Target, an ester cyclase from Pseudonocardiaceae: MSQEQELIRRFVAMVDAHDLSDLHEVLTEDVTEAGPIVVDAPSGGLDAFRAGWQMMLGSFPDLAVTIDETVAEPGKVAATISLRATNTGHYRRGEATGRHARWRGFVIAHVRDGRISRFDAMTDRFGMLQQLGIVGDDDELAAPRQASHHG

Starting minibinder: SLIEELQEFIEETKVEIREYQDLIANSDDSTELVILKAFLKKAKKKLKQFQALLAREQAKAAAAS

Co-folded model of the target and the binder:
């Protein structure tokens, strides 16, 4: 397994563990991201990257992330990842729907000086939002949360 | 509101599109270019999807007023 593959596996493991305290071990201080998996992430620096992921983890307390496959070359690693989460009402302005989502991401991580310095990412964010009941074609986006307000 | 959220998703997607266009313009790696162009195509599709939903939500709001 290459250095590049080890770096992306460590990063994803930190996210999946909901523990971002050691990101400096795998990311450069000036890390950037295009097409962020986290919709709020600012465009630069380790502190901004950590804050964006902390917000995502707070929005989805059960967020799980795994690597499906990696392909590496010197200085780069491409990865497919699988994500899972539940809409518990902590993401954006939507009400909790209790719906589960499974979606995938494709990531290219660029490596400099033994750390990841840039991510280029694409995820099925639209499909995620539909599965969670946040966006869609009809009024079911605001799925009834009040089914239990008799009790 | 959902209209406001869709407007935000649209603006974020436009930023993604510009980011991918910039990366494509600056890349000299043929494998990277194939992947980035696929990302750009997907981002443009997402933009159309959000725009279509926004139009539907705006029409619903107009009909309800």

All structures and binding changes here were predicted computationally, not measured in the lab.

The first design paired Tyr20→Asn with Ala43→Asn in the binder and was predicted to bind worse than the starting baseline. Tyr20 had rested against target Ala34, Gly35 and Met122 and hydrogen-bonded to the backbone of target Ala121, while Ala43 only grazed that methionine. No reliable complex emerged. Losing the aromatic ring is a plausible cause, though neither mutation was tested alone.

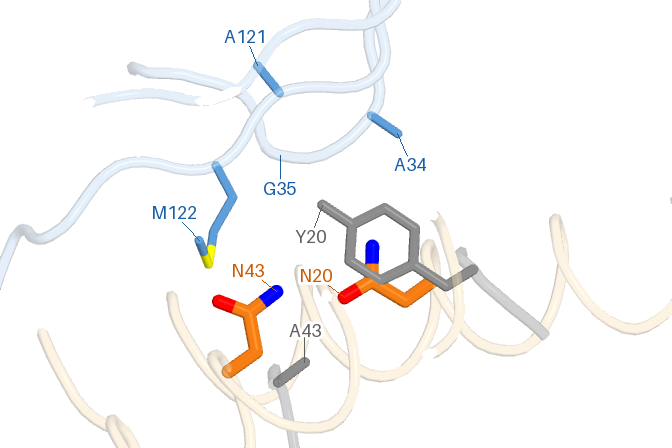
Tyr20→Asn and Ala43→Asn near target Ala34, Gly35, Ala121 and Met122, with old side chains gray, new ones orange and target residues blue. Throughout, dashed lines are the polar contacts of just the one model drawn; the discussion ignores those that don't recur across predictions.

Phe9→Trp, in the binder's first helix, decreased predicted affinity. Phenylalanine had nestled among target Arg92, Leu129 and Val135. The larger indole may fit poorly there, but the variant's placement was too uncertain to tell.

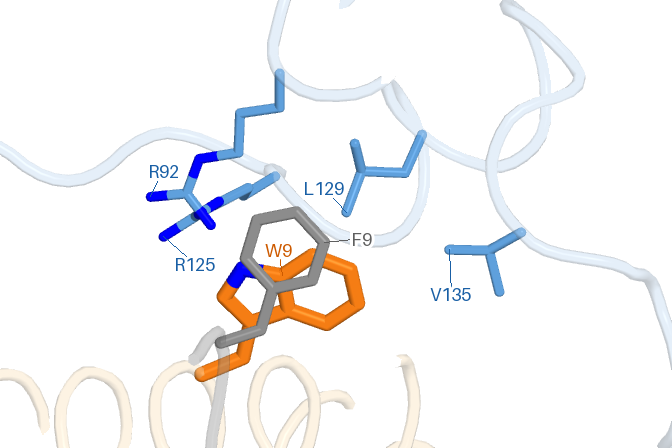
Phe9→Trp among target Arg92, Arg125, Leu129 and Val135.

Glu12→Lys with Glu19→Trp was disfavored by the calculation. Glu12 had formed salt bridges with target Arg92 and Arg125, and Glu19 had touched target Ala34 and hydrogen-bonded to the neighboring Gly35 backbone. The new contacts were unresolved, but lysine would presumably repel the arginines, and tryptophan might crowd the backbone.

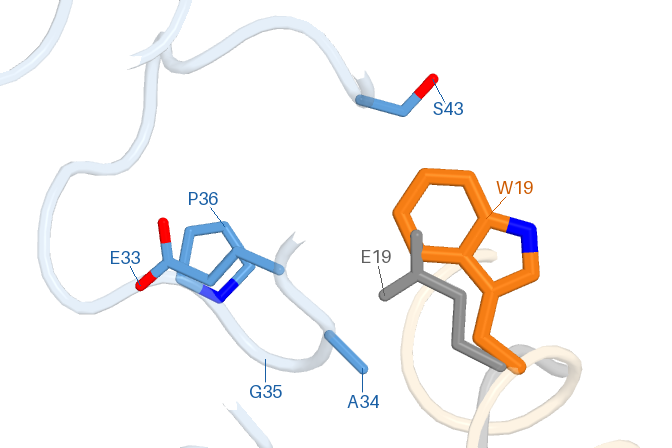
Glu19→Trp, overlaid on the baseline pose, near target Ala34, Gly35 and Pro36.

Ile35→Trp, in the second helix, was expected to give a weaker binder. Isoleucine had made a hydrophobic contact with Ile108 on a target strand. The variant could not be placed with confidence, perhaps because the ring needed more room.

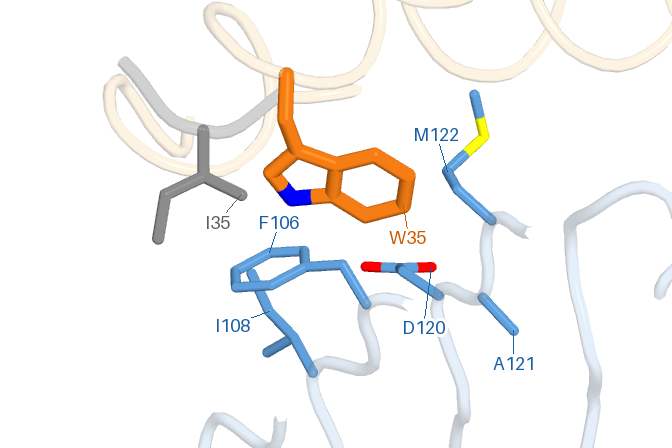
Ile35→Trp beside target Phe106, Ile108 and Asp120.

Glu5→Ile was predicted to diminish binding. Glu5 had lain against target Arg93 and hydrogen-bonded to its backbone. Isoleucine offers neither a polar group nor a complementary charge, which may explain the loss, although there was no dependable pose to check.

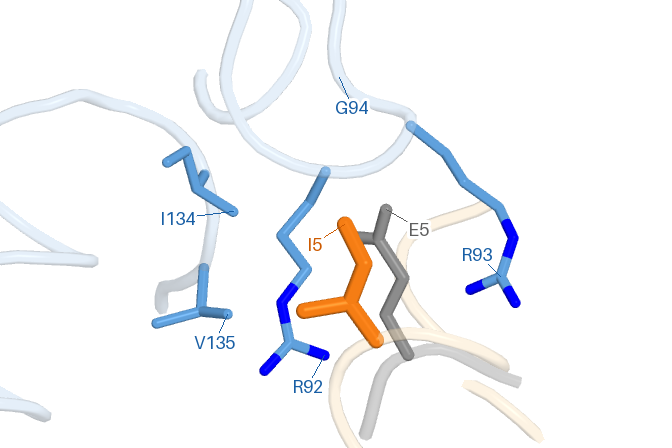
Glu5→Ile, overlaid on the baseline pose, near target Arg92, Arg93 and Ile134.

Predicted affinity decreased with Gln49→Ile plus Leu53→Phe. Both original residues had contacted target Phe126, with Leu53 also reaching target Val135 and Gly136. The binding arrangement became uncertain, so the contacts do not say which mutation was responsible.

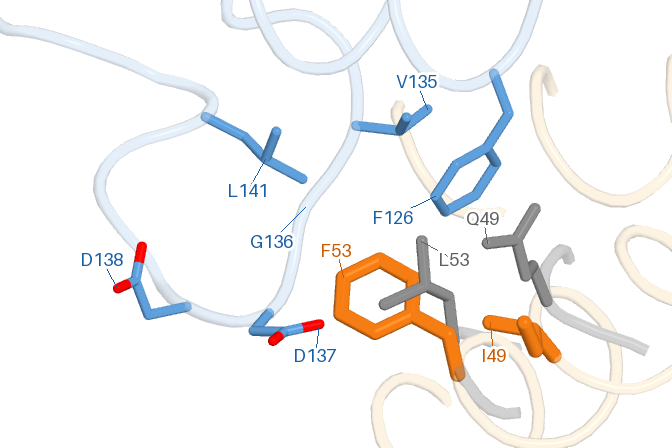
Gln49→Ile and Leu53→Phe, overlaid on the baseline pose, near target Phe126, Val135 and Gly136.

The Ile35→Met design was predicted to bind worse, leaving the starting sequence as the baseline. It too lacked a trustworthy pose. Since methionine and tryptophan are both hydrophobic, the contact with target Ile108 may depend on isoleucine's compact, branched shape.

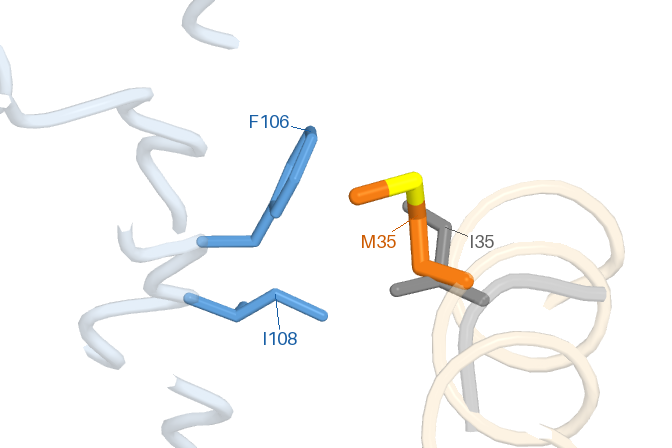
Ile35→Met beside target Phe106 and Ile108.

Lys46→Gln, in the second helix, was predicted to boost binding greatly and became the baseline. Lysine had held its positive charge close to target Arg125. Glutamine instead hydrogen-bonded to the backbone of target Thr123, Arg125 and Phe126 and leaned against that phenylalanine. The gain probably came from replacing a repulsion with a neutral amide, which can both donate and accept hydrogen bonds. Elsewhere, binder Glu8, Glu16 and Leu23 gained packing against target Arg93, Pro36 and Asp120, respectively, while binder Tyr20 lost touch with target Ala34.

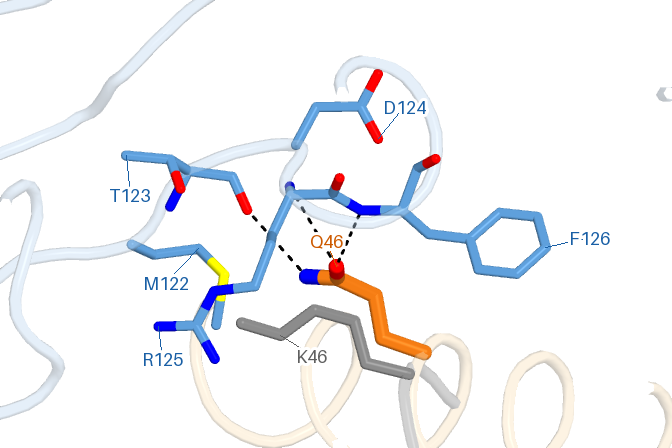
Lys46→Gln near target Thr123, Arg125 and Phe126.

With Gln46→Leu, predicted affinity decreased from the new baseline. Leucine still touched target Phe126 but could not make the backbone hydrogen bonds. Both side chains are neutral, so this suggests that glutamine contributed more than relief from charge repulsion.

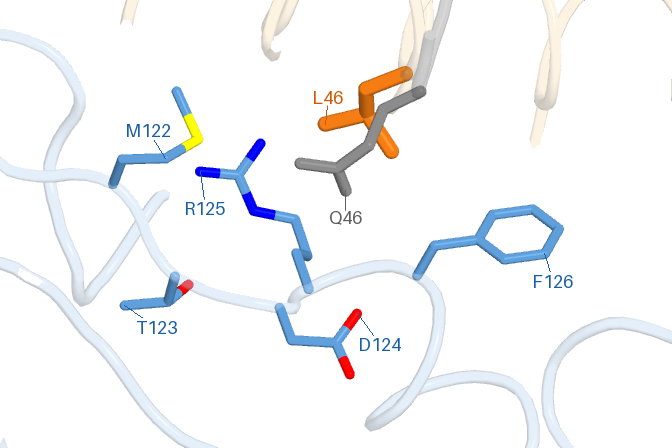
Gln46→Leu alongside target Thr123, Arg125 and Phe126.

The design combining Glu5→Asp and Lys42→Glu was expected to be a stronger binder, and both mutations were carried forward. In the baseline, Glu5 simply rested against target Arg93, whereas the shorter aspartate formed a salt bridge with it. Binder position 42 kept its contact with target Met122, though glutamate brought a like charge near target Asp124. Binder Phe9 also picked up target Tyr91, while Gln46 lost its hydrogen bond to target Arg125. The salt bridge is an appealing explanation, but the two mutations' effects cannot be separated.

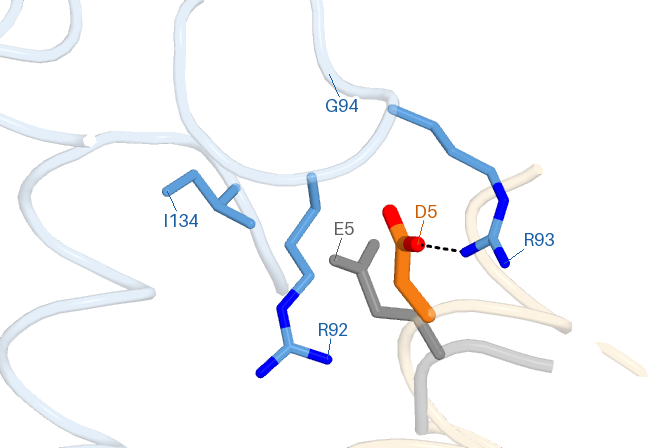
Glu5→Asp near target Arg92, Arg93 and Ile134.

The calculation disfavored Asp5→Gln together with Phe50→Trp. Gln5 traded the salt bridge with target Arg93 for packing and a hydrogen bond to the backbone of target Ile134. Trp50 kept the contacts with target Phe126 and Leu129 and added target Val135, while binder Glu8 lost its salt bridge to target Arg92. The extra contacts apparently did not make up for the lost charge pairs.

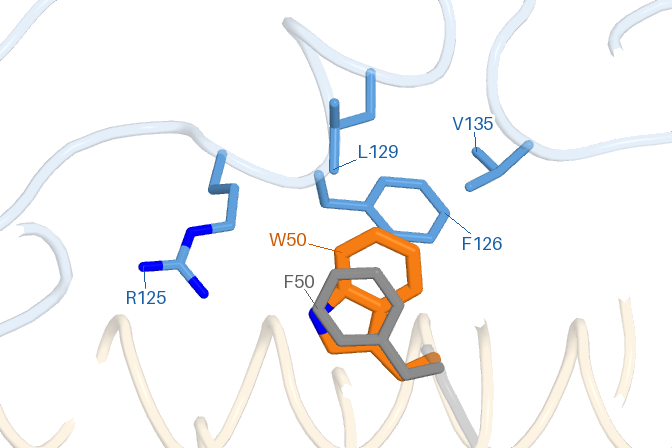
Phe50→Trp among target Phe126, Leu129 and Val135.

Glu19→Gln with Glu32→Asp increased predicted affinity, and both joined the baseline. Gln19 preserved the contacts with target Ala34 and Gly35. Glu32 had paired with target Arg118 but sat near the negative target Asp120. Asp32 paired with target Lys76 instead and kept a hydrogen bond to target His110. The shorter acid may have escaped repulsion while retaining a positive partner, although Gln19 could also have contributed.

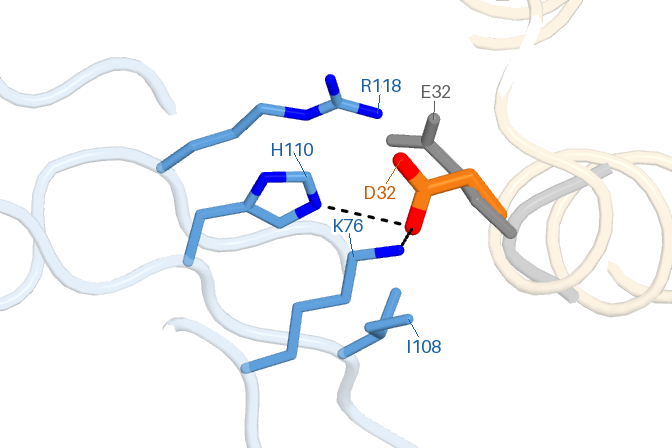
Glu32→Asp near target Lys76, His110 and Arg118.

Asp32→Glu plus Ile35→Pro was predicted to diminish binding. Glu32 returned to target Arg118, again close to target Asp120. Pro35 still touched target Ile108, but proline lacks a backbone NH and tends to distort helices. Either the renewed repulsion or helix strain could account for the result.

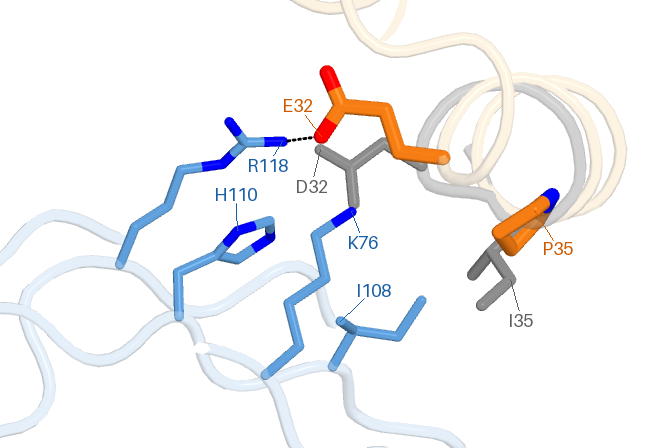
Asp32→Glu and Ile35→Pro near target Lys76, Ile108, His110 and Arg118.

A design with Asp5→Leu and Phe39→Ala was predicted to bind far worse. Phe39 had covered Phe106, Asp120, Ala121 and Met122 on the target's strands, a surface too broad for alanine, and leucine could not replace the salt bridge from Asp5 to target Arg93. No convincing complex was found, and each mutation's share of the drop is unknown.

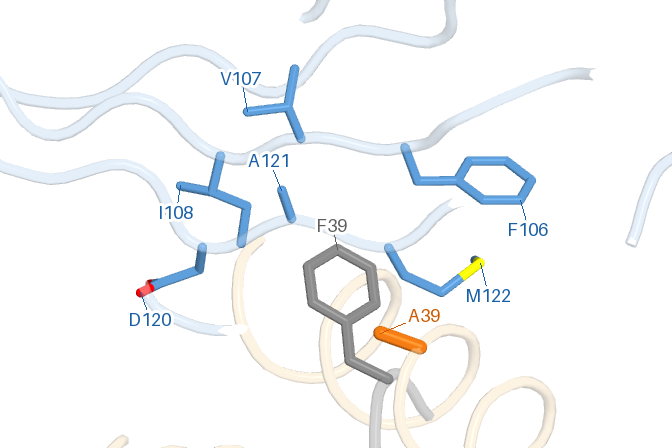
Phe39→Ala facing target Phe106, Asp120, Ala121 and Met122.

Glu16→Gln left predicted affinity about the same and was not kept. Both side chains lay against target Gly35 and Pro36, suggesting that shape mattered more than charge at this position in the baseline.

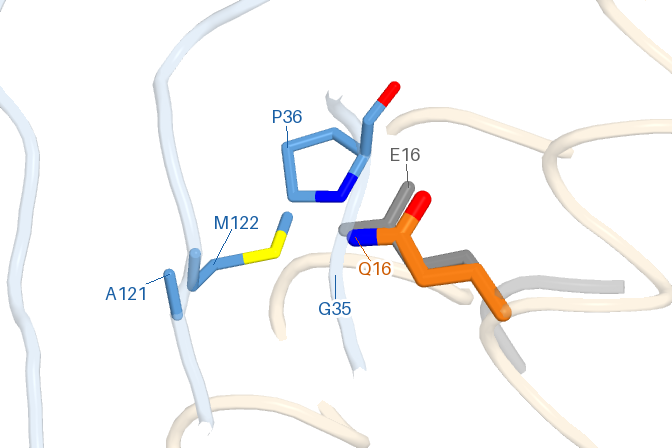
Glu16→Gln beside target Gly35 and Pro36.

Phe9→Trp with Phe39→Trp was expected to make a weaker binder. Both indoles kept the old contacts, with Trp9 adding a hydrogen bond to target Tyr91 and Trp39 reaching target Val107 and Ile108. However, binder Leu6, Tyr20 and Asp32 lost their interactions with target Val135, Ala34 and His110, respectively. The larger rings may have gained local contact at the expense of the overall fit.

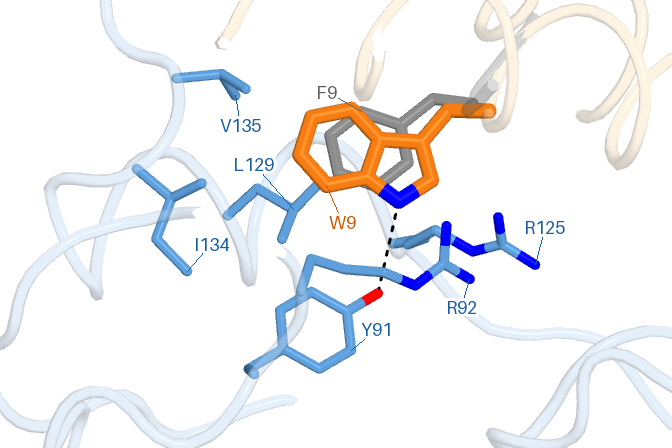
Phe9→Trp among target Tyr91, Arg92, Leu129 and Val135.

The best design, predicted to bind far better than the start, carried Glu5→Asp, Glu19→Gln, Glu32→Asp, Lys42→Glu and Lys46→Gln: SLIEDLQEFIEETKVEIRQYQDLIANSDDSTDLVILKAFLKEAKKQLKQFQALLAREQAKAAAAS

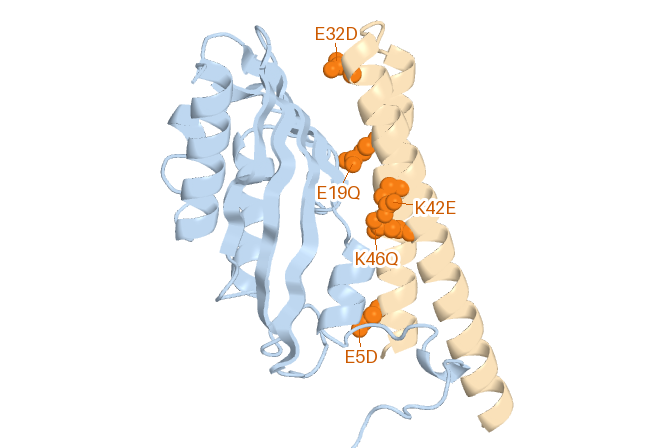
The whole final complex, with the target pale blue, the binder pale orange and side chains that differ from the start as orange spheres.

Against this target, the predictions most clearly favored glutamine at binder position 46, where it could hydrogen-bond to the backbone around target Phe126. They also favored acids at binder positions 5, 8 and 12, facing target Arg92, Arg93 and Arg125, and a short acid at position 32, near target Lys76 and His110. Binder Asp5 and Asp32 arrived alongside Glu42 and Gln19, so their individual benefits remain inferred, and Glu8 was never varied.

Binder Phe9, Tyr20, Ile35, Phe39, Phe50 and Leu53 supplied much of the modelled hydrophobic packing, and no design that replaced one was favored. By these predictions, the things to avoid are positive charges beside the target's arginines, hydrophobic side chains at positions 5 and 46, shrinking the aromatic anchors, proline within the second helix, and tryptophan where a smaller side chain already fits.